Engineer: The target is gastropod cystatin B: MCGGATEVKSATEEVQKLCNEVREALQTQAGRTFGAYKAISFRSQVVAGTNYFVKVQVDENDEHFHLRIFAPLPYTNSPPSLAGYQTGHTAASDLDYFDAK

The starting antibody Fv is: VH: EVQLVQSGAEVKKPGESLKISCKGSGYTFEKAYVGWVRQMPGKGLEWMGMIDFKFGNIYYSEKFKVQVTISADKSISTAYLQWSSLKASDTAMYYCARDQWTEDEYESYWGQGTLVTVSS VL: DIVMTQTPLSLSVTPGQPASISCRSSQSLVNLAGETLLHWYLQKPGQSPQLLIYEVSNRYSGVPDRFSGSGSGTDFTLKISRVEAEDVGVYYCMQYHYFPATFGQGTKVEIK

This is the structural model for those sequences.
């Protein structure tokens, strides 16, 4: 019971907004500027806060990143942060949870 | 066939230590979370915490954080719940559960329960 | 911690009649992605809990279609369209929307 990631769902405007909040940090850490930046799908995982695992298309050539975004519990008033990412994915890649770098 | 099989009932005295187990069989344990739930006699369900078999991360409800230790042995697909010094108030039924999405389906499997009785 | 309040705490139902159980959370259960992780369980006498409904309204595999879940925000409902003898037990709502997971206090359903 509990703790597992939810099913994969299509990204919503809310998920895209979440990805936008971490875009600058991601581009800095990955050492590049993205031409596209569209959230495609996501899973969520409740821990002490919520992890969001989001598939994001970053170019027109089927290059996708998988992001791990941590949202602290609401009462902390802390913003979501980029906890990790994976490169080298495609639209067809399975979206699974992964540990923070 | 996925099953969670818990260790047998325990009768203990206050101050004794105890480690109970929850062994999984069947499919896909490397992505499993296993949670622990307490049910005191005649009472409802209380979530205690969980462990992630893939990465070993452990999460506790604050109420139980200092009262128990959750652990696992991935090589034998087994989760553990452990007390260093039992109290009479630890008398309860303890369930382990795996209740999560996998890649294709939602899985919900509960152990049969381990009754722990602590009395002088 | 999020408090989950069930009503009624006890329910006696004539076989074949409907039953409705309410669950109210102390906070709205909508996360930043718009999800609601609210589940329903049945614990039959002498048995482990079993999942009925996950994420508000999705029936778990093997659960009869006479069980349905609904709700949003803070208010959630489990309905049994026609109660049968095998439906006897204690029903729990559970949220795992905000850590830590919490259960309602339970609703005992029995046949009269």
């Amino acid at each position: 019971m509990c703790g597992g990631a939810t099913e994969v769902k299509s990204a919503t405007e809310e998920v895209q907004k979440l990805c936008n909040e971490v875009r600058e940090a991601l581009q800095t850490q990955a050492g590049r500027t993205f031409g596209a930046y569209k959230a495609i799908s996501f899973r969520s995982q409740v821990v002490a806060g919520t992890n969001y695992f989001v598939k994001v298309q970053v170019d027109e050539n089927d290059e996708h990143f998988h992001l791990r975004i941590f949202a602290p519990l609401p009462y902390t008033n802390s913003p979501p942060s980029l906890a990790g990412y994976q490169t080298g994915h495609t639209a067809a890649s399975d979206l699974d949870y992964f540990d923070a770098k | 066939e996925v099953q969670l099989v818990q260790s047998g009932a325990e009768v203990k005295k206050p101050g004794e230590s105890l480690k109970i187990s929850c062994k999984g069989s069947g499919y896909t344990f490397e992505k499993a979370y296993v949670g622990w739930v307490r049910q005191m006699p005649g009472k409802g369900l209380e979530w205690m915490g969980m462990i992630d078999f893939k990465f070993g991360n452990i999460y506790y409800s604050e109420k139980f954080k200092v009262q128990v230790t959750i652990s696992a042995d991935k090589s034998i697909s087994t989760a553990y719940l452990q007390w260093s010094s039992l109290k009479a108030s630890d008398t309860a039924m303890y369930y382990c559960a795996r209740d999560q999405w996998t890649e294709d389906e939602y899985e919900s499997y509960w152990g049969q329960g381990t009754l722990v009785t602590v009395s002088s | 911690d999020i408090v989950m309040t069930q009503t009624p705490l006890s329910l006696s139902v004539t076989p074949g009649q409907p039953a409705s159980i309410s669950c109210r959370s102390s906070q709205s259960l909508v996360n930043l992605a718009g999800e609601t992780l609210l589940h329903w369980y049945l614990q039959k006498p002498g048995q482990s809990p079993q999942l009925l409904i996950y994420e508000v309204s999705n029936r778990y595999s093997g659960v009869p279609d006479r069980f349905s879940g609904s709700g949003s925000g803070t208010d959630f409902t489990l309905k049994i369209s026609r109660v049968e003898a095998e439906d006897v037990g204690v029903y729990y709502c559970m949220q795992y929307h905000y850590f830590p997971a919490t259960f309602g206090q339970g609703t005992k359903v029995e046949i009269k």

Where do they meet?

Analyst: The antibody surrounds the target's N-terminal segment, Met1 to Lys9, and reaches the strands and loop spanning Phe42 to Tyr52, plus loops around Pro74 and Tyr97. Numbering is sequential along each chain. Every structure and outcome here is computed, with no experimental measurement behind it.

Engineer: What about heavy-chain methionine 50 to glutamine with light-chain glutamate 55 to phenylalanine?

Analyst: The calculation strongly disfavors this candidate. Met50 packs against target Cys2 and Gly3, while Glu55 forms a salt bridge with target Lys9, which phenylalanine cannot do. No reliable pose emerges, so the cause is uncertain.

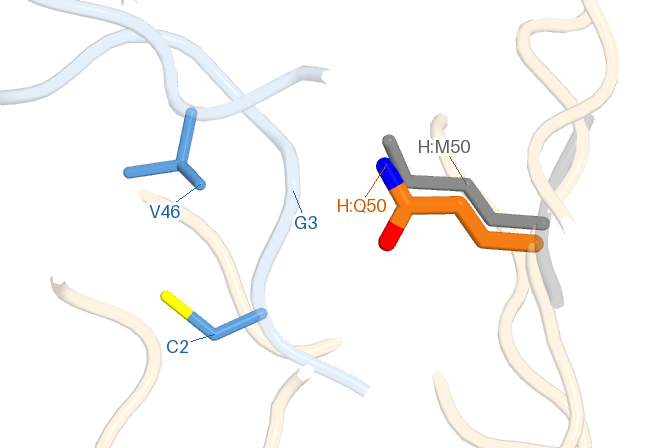
Heavy-chain methionine 50 to glutamine, old side chain gray and new orange, with target Cys2, Gly3 and Val46 in blue. Only one of the repeated predictions is pictured each time, with dashes for its possible hydrogen bonds; the text counts only contacts that most of the models share.

Engineer: Heavy-chain aspartate 99 to leucine with light-chain glutamate 35 to glutamine?

Analyst: They are predicted to destabilize the complex greatly, leaving its arrangement unresolved. Asp99 holds target Met1 and Cys2, and Glu35 pairs with target Lys9. Losing either charge could matter.

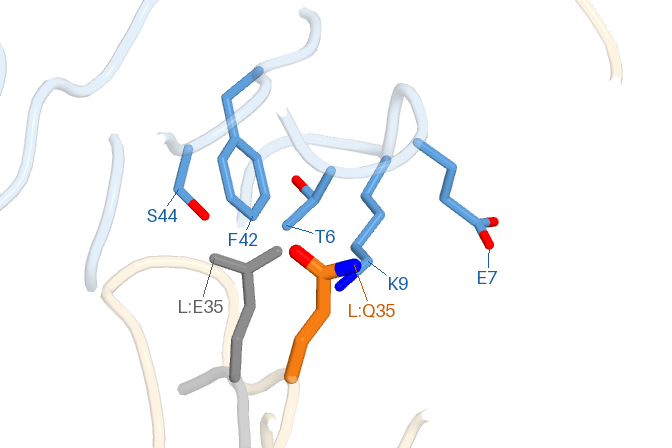
Light-chain glutamate 35 to glutamine, overlaid on the earlier pose with target Thr6, Lys9 and Ser44.

Engineer: Light-chain leucine 37 to phenylalanine and tyrosine 96 to methionine?

Analyst: This pair is favored and becomes the working design. Phe37 keeps target Thr6 and adds Val46. Met96 gives up tyrosine's hydrogen bond to target Val46 but packs against Met1 and Cys2. Better hydrophobic packing may outweigh the lost bonding.

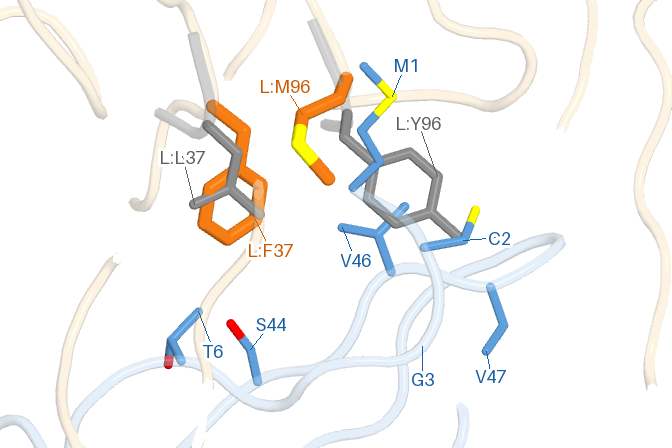
Light-chain leucine 37 to phenylalanine and tyrosine 96 to methionine, with target Met1, Cys2, Thr6 and Val46.

Engineer: Heavy-chain glutamate 103 to tryptophan and aspartate 104 to isoleucine?

Analyst: Strongly disfavored, with no dependable structure. Both original CDR-H3 residues engage target Arg43, through a backbone hydrogen bond and a salt bridge respectively. Hydrophobic replacements probably suit that charged patch poorly.

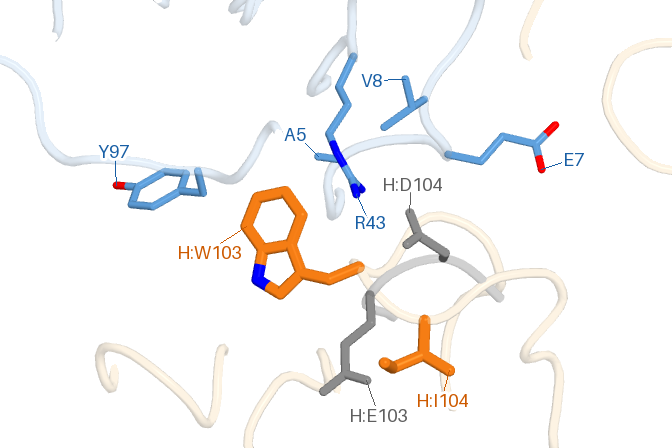
Heavy-chain glutamate 103 to tryptophan and aspartate 104 to isoleucine, with target Glu7 and Arg43.

Engineer: Heavy-chain tyrosine 33 to lysine and aspartate 104 to serine?

Analyst: The prediction is a less stable complex. Lys33 loses tyrosine's contact with target Cys2 and its hydrogen bond to Gly3, while Ser104 drops the salt bridge to target Arg43. Either loss could be responsible.

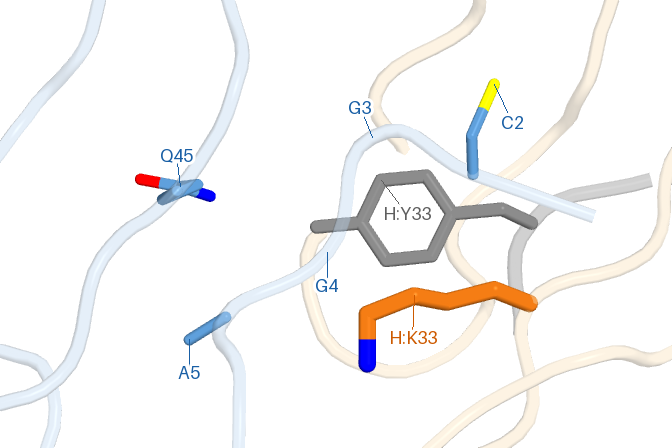
Heavy-chain tyrosine 33 to lysine, with target Cys2, Gly3 and Gly4.

Engineer: Heavy-chain aspartate 104 to tryptophan with light-chain alanine 33 to isoleucine?

Analyst: These are heavily disfavored, and the antibody cannot be placed reliably. Tryptophan removes the charge facing target Arg43, and isoleucine may crowd the spot where alanine meets target Phe42 and Tyr52.

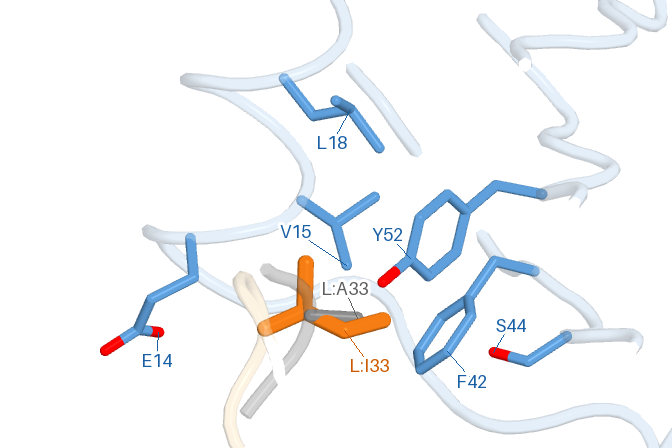
Light-chain alanine 33 to isoleucine, with target Phe42 and Tyr52.

Engineer: Heavy-chain glutamine 100 to glycine with light-chain asparagine 31 to aspartate?

Analyst: A large destabilization is predicted. Gln100 has no stable target contact, and glycine only grazes target Cys2. Asp31 trades packing against target Tyr52 for a hydrogen bond. These contacts don't explain the drop.

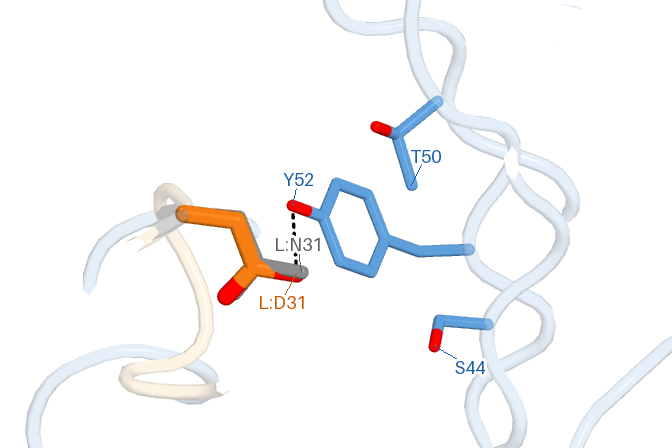
Light-chain asparagine 31 to aspartate, with target Ser44, Thr50 and Tyr52.

Engineer: Light-chain phenylalanine 99 to leucine?

Analyst: It is predicted to stabilize the complex and joins the working design. In CDR-L3, phenylalanine only brushes target Cys2 and Val47, whereas leucine settles against Val46 and Val47. The smaller, branched side chain apparently fits those valines better.

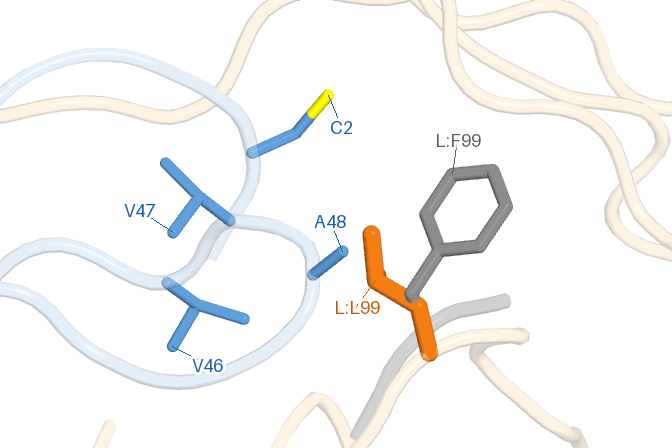
Light-chain phenylalanine 99 to leucine, with target Val46 and Val47.

Engineer: Heavy-chain tyrosine 33 to phenylalanine with light-chain histidine 39 to phenylalanine?

Analyst: The calculation favors the pair, and both carry forward. Phe33 still lies against target Cys2 through Gly4, without the hydroxyl's bond to Gln45. Neither residue at light-chain 39 steadily touches the target here, so the contacts leave the gain unexplained.

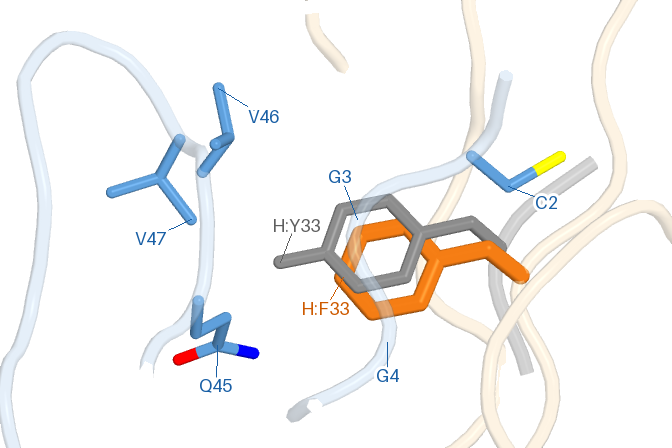
Heavy-chain tyrosine 33 to phenylalanine, with target Cys2, Gly3, Gly4 and Gln45.

Engineer: Heavy-chain tryptophan 101 to glycine and serine 108 to glutamate?

Analyst: Together they are favored and enter the working design. Tryptophan's packing along target Ala5 to Glu7 gives way to glycine's backbone hydrogen bonds with Ala5 and Arg43. Glu108, unlike serine, bonds to target Met1's backbone, although heavy-chain Asp99 loses its own bond there. Removing bulk may let CDR-H3 approach more closely, but neither mutation is isolated.

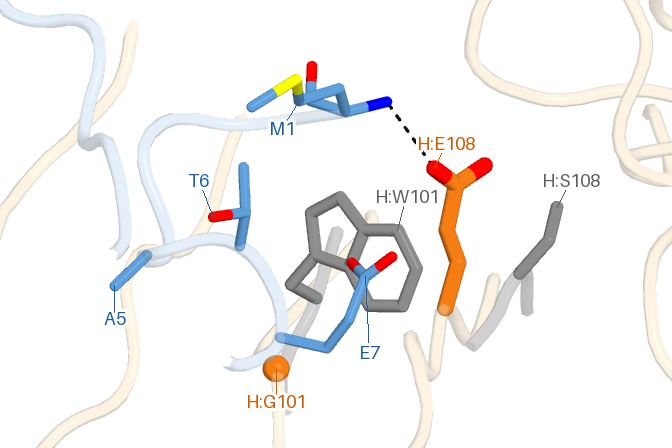
Heavy-chain tryptophan 101 to glycine and serine 108 to glutamate, with target Met1 and Ala5 through Glu7.

Engineer: Heavy-chain glutamate 103 to isoleucine with light-chain alanine 33 to asparagine?

Analyst: Sharply disfavored, without a trustworthy pose. Glu103 bonds to target Leu95's backbone despite nearby Asp94 and Asp96, and isoleucine's side chain cannot. Asparagine may also be too large or polar beside target Phe42 and Tyr52.

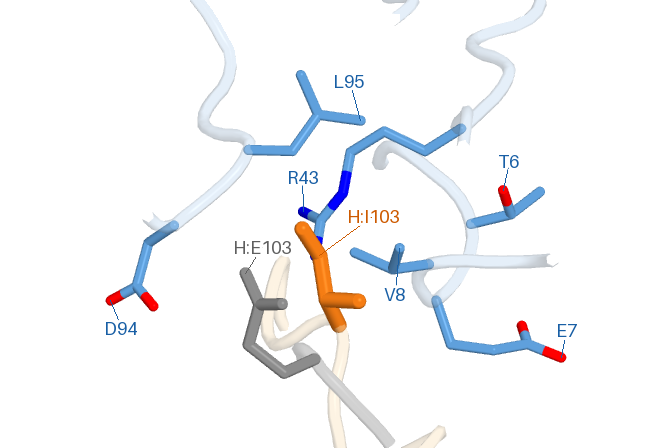
Heavy-chain glutamate 103 to isoleucine, overlaid on the earlier pose with target Arg43, Asp94 and Leu95.

Engineer: Heavy-chain methionine 50 to aspartate and phenylalanine 55 to leucine?

Analyst: Predicted stability is essentially unchanged, so neither is kept. In CDR-H2, Asp50 retains target Cys2 but loses Gly3, and Leu55 preserves the packing against target Tyr97 and Asp99. Both positions seem to allow some variation.

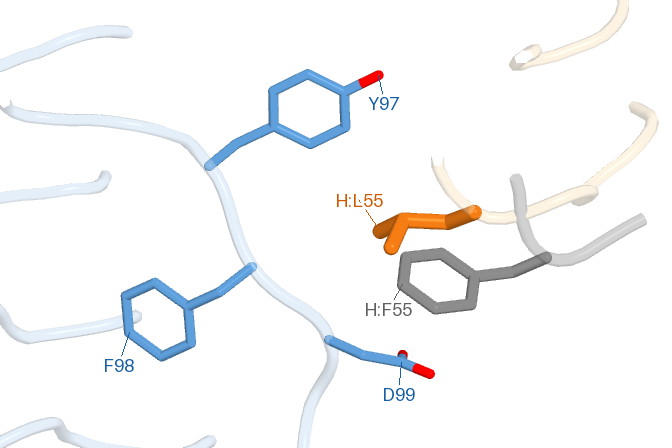
Heavy-chain phenylalanine 55 to leucine, with target Tyr97 and Asp99.

Engineer: Heavy-chain threonine 102 to valine with light-chain asparagine 31 to serine?

Analyst: The calculation disfavors them. Val102 loses backbone hydrogen bonds to target Val8 and Arg43, perhaps through a loop shift. The shorter Ser31 scarcely reaches target Tyr52, which asparagine both packs against and hydrogen-bonds.

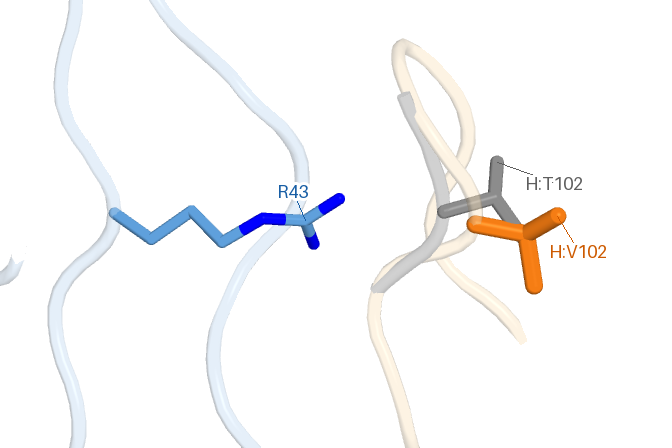
Heavy-chain threonine 102 to valine, with target Arg43.

Engineer: Heavy-chain aspartate 99 to tryptophan with light-chain phenylalanine 39 to tyrosine?

Analyst: This candidate is predicted to destabilize the complex severely. Tryptophan spreads across target Met1 to Gly4 but loses aspartate's hydrogen bond to Gly4. Light-chain positions 37 and 39 both lose target Met1, suggesting that added bulk disturbs its pocket.

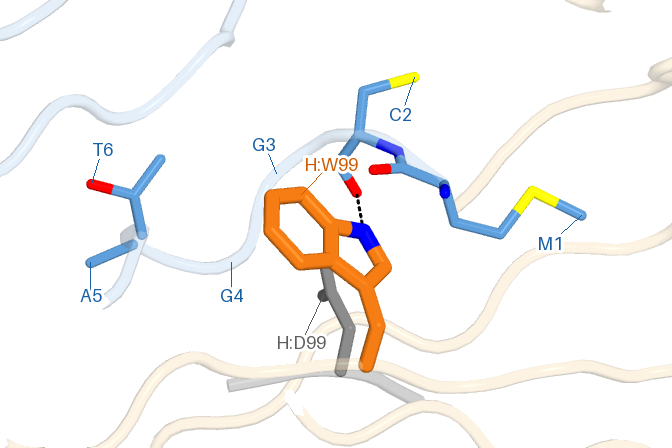
Heavy-chain aspartate 99 to tryptophan, with target Met1 through Thr6.

Engineer: Heavy-chain aspartate 99 to glutamate?

Analyst: It is disfavored. Glutamate keeps the bond to target Gly4's backbone but loses the one to Cys2, and heavy-chain Thr102 loses its bond to target Val8. With charge preserved, the extra length is the likely problem.

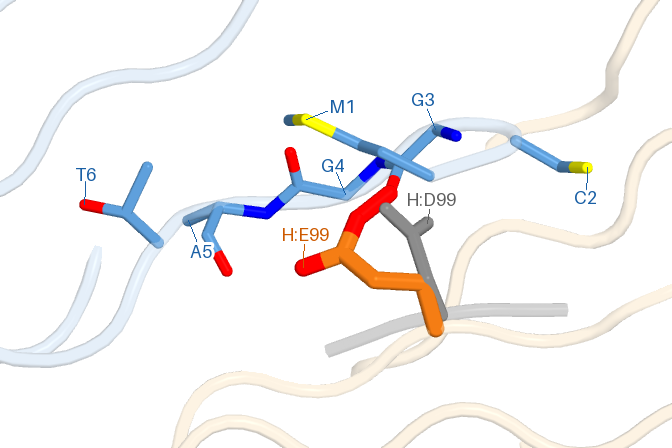
Heavy-chain aspartate 99 to glutamate, with target Met1 through Thr6.

Engineer: Heavy-chain glutamate 105 to isoleucine with light-chain tyrosine 98 to phenylalanine?

Analyst: The calculation is about neutral, and the working design stands. Either residue at 105 only skims target Glu7. Either ring at 98 rests against target Leu73 and Pro74, so the hydroxyl appears dispensable.

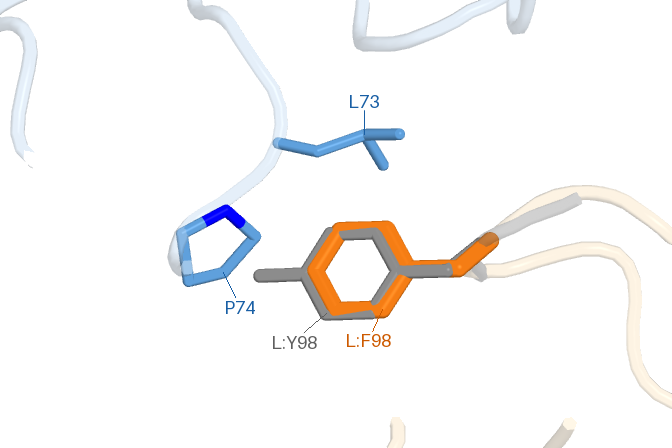
Light-chain tyrosine 98 to phenylalanine, with target Leu73 and Pro74.

Engineer: Which design ranks highest overall?

Analyst: It carries heavy-chain Phe33, Gly101 and Glu108 with light-chain Phe37, Phe39, Met96 and Leu99. Its interface is confidently predicted and strongly favored over the start.

Its sequence is: VH: EVQLVQSGAEVKKPGESLKISCKGSGYTFEKAFVGWVRQMPGKGLEWMGMIDFKFGNIYYSEKFKVQVTISADKSISTAYLQWSSLKASDTAMYYCARDQGTEDEYEEYWGQGTLVTVSS VL: DIVMTQTPLSLSVTPGQPASISCRSSQSLVNLAGETFLFWYLQKPGQSPQLLIYEVSNRYSGVPDRFSGSGSGTDFTLKISRVEAEDVGVYYCMQMHYLPATFGQGTKVEIK

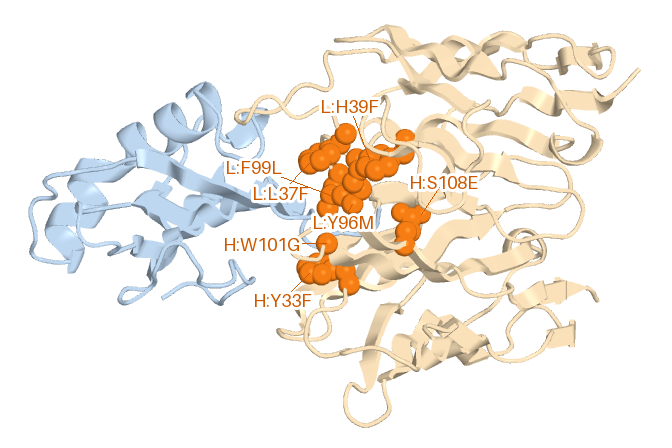
The whole final complex, target pale blue and antibody pale orange, with side chains that differ from the start as orange spheres.

Engineer: What does this target want from a binder?

Analyst: The predictions favor enclosing its N-terminus. Hydrophobic light-chain Phe37, Phe39, Met94 and Met96 surround target Met1, and the ring of heavy-chain Phe33 covers target Cys2 to Gly4. Exposed target backbone takes hydrogen bonds from the heavy chain: the short Asp99, Glu108, and the backbone of Gly101 and Thr102.

Farther out, they favor light-chain leucine 99 against target Val46 and Val47. They also support keeping light-chain Asn31 and the small Ala33 beside target Tyr52, and the light-chain acids at 35 and 55 beside target Lys9.

They argue against lengthening heavy-chain Asp99, making heavy-chain 103 and 104 hydrophobic, or enlarging light-chain Ala33. Only position 99 in each chain is mutated alone, so the other preferences are inferences from paired mutations and modelled contacts.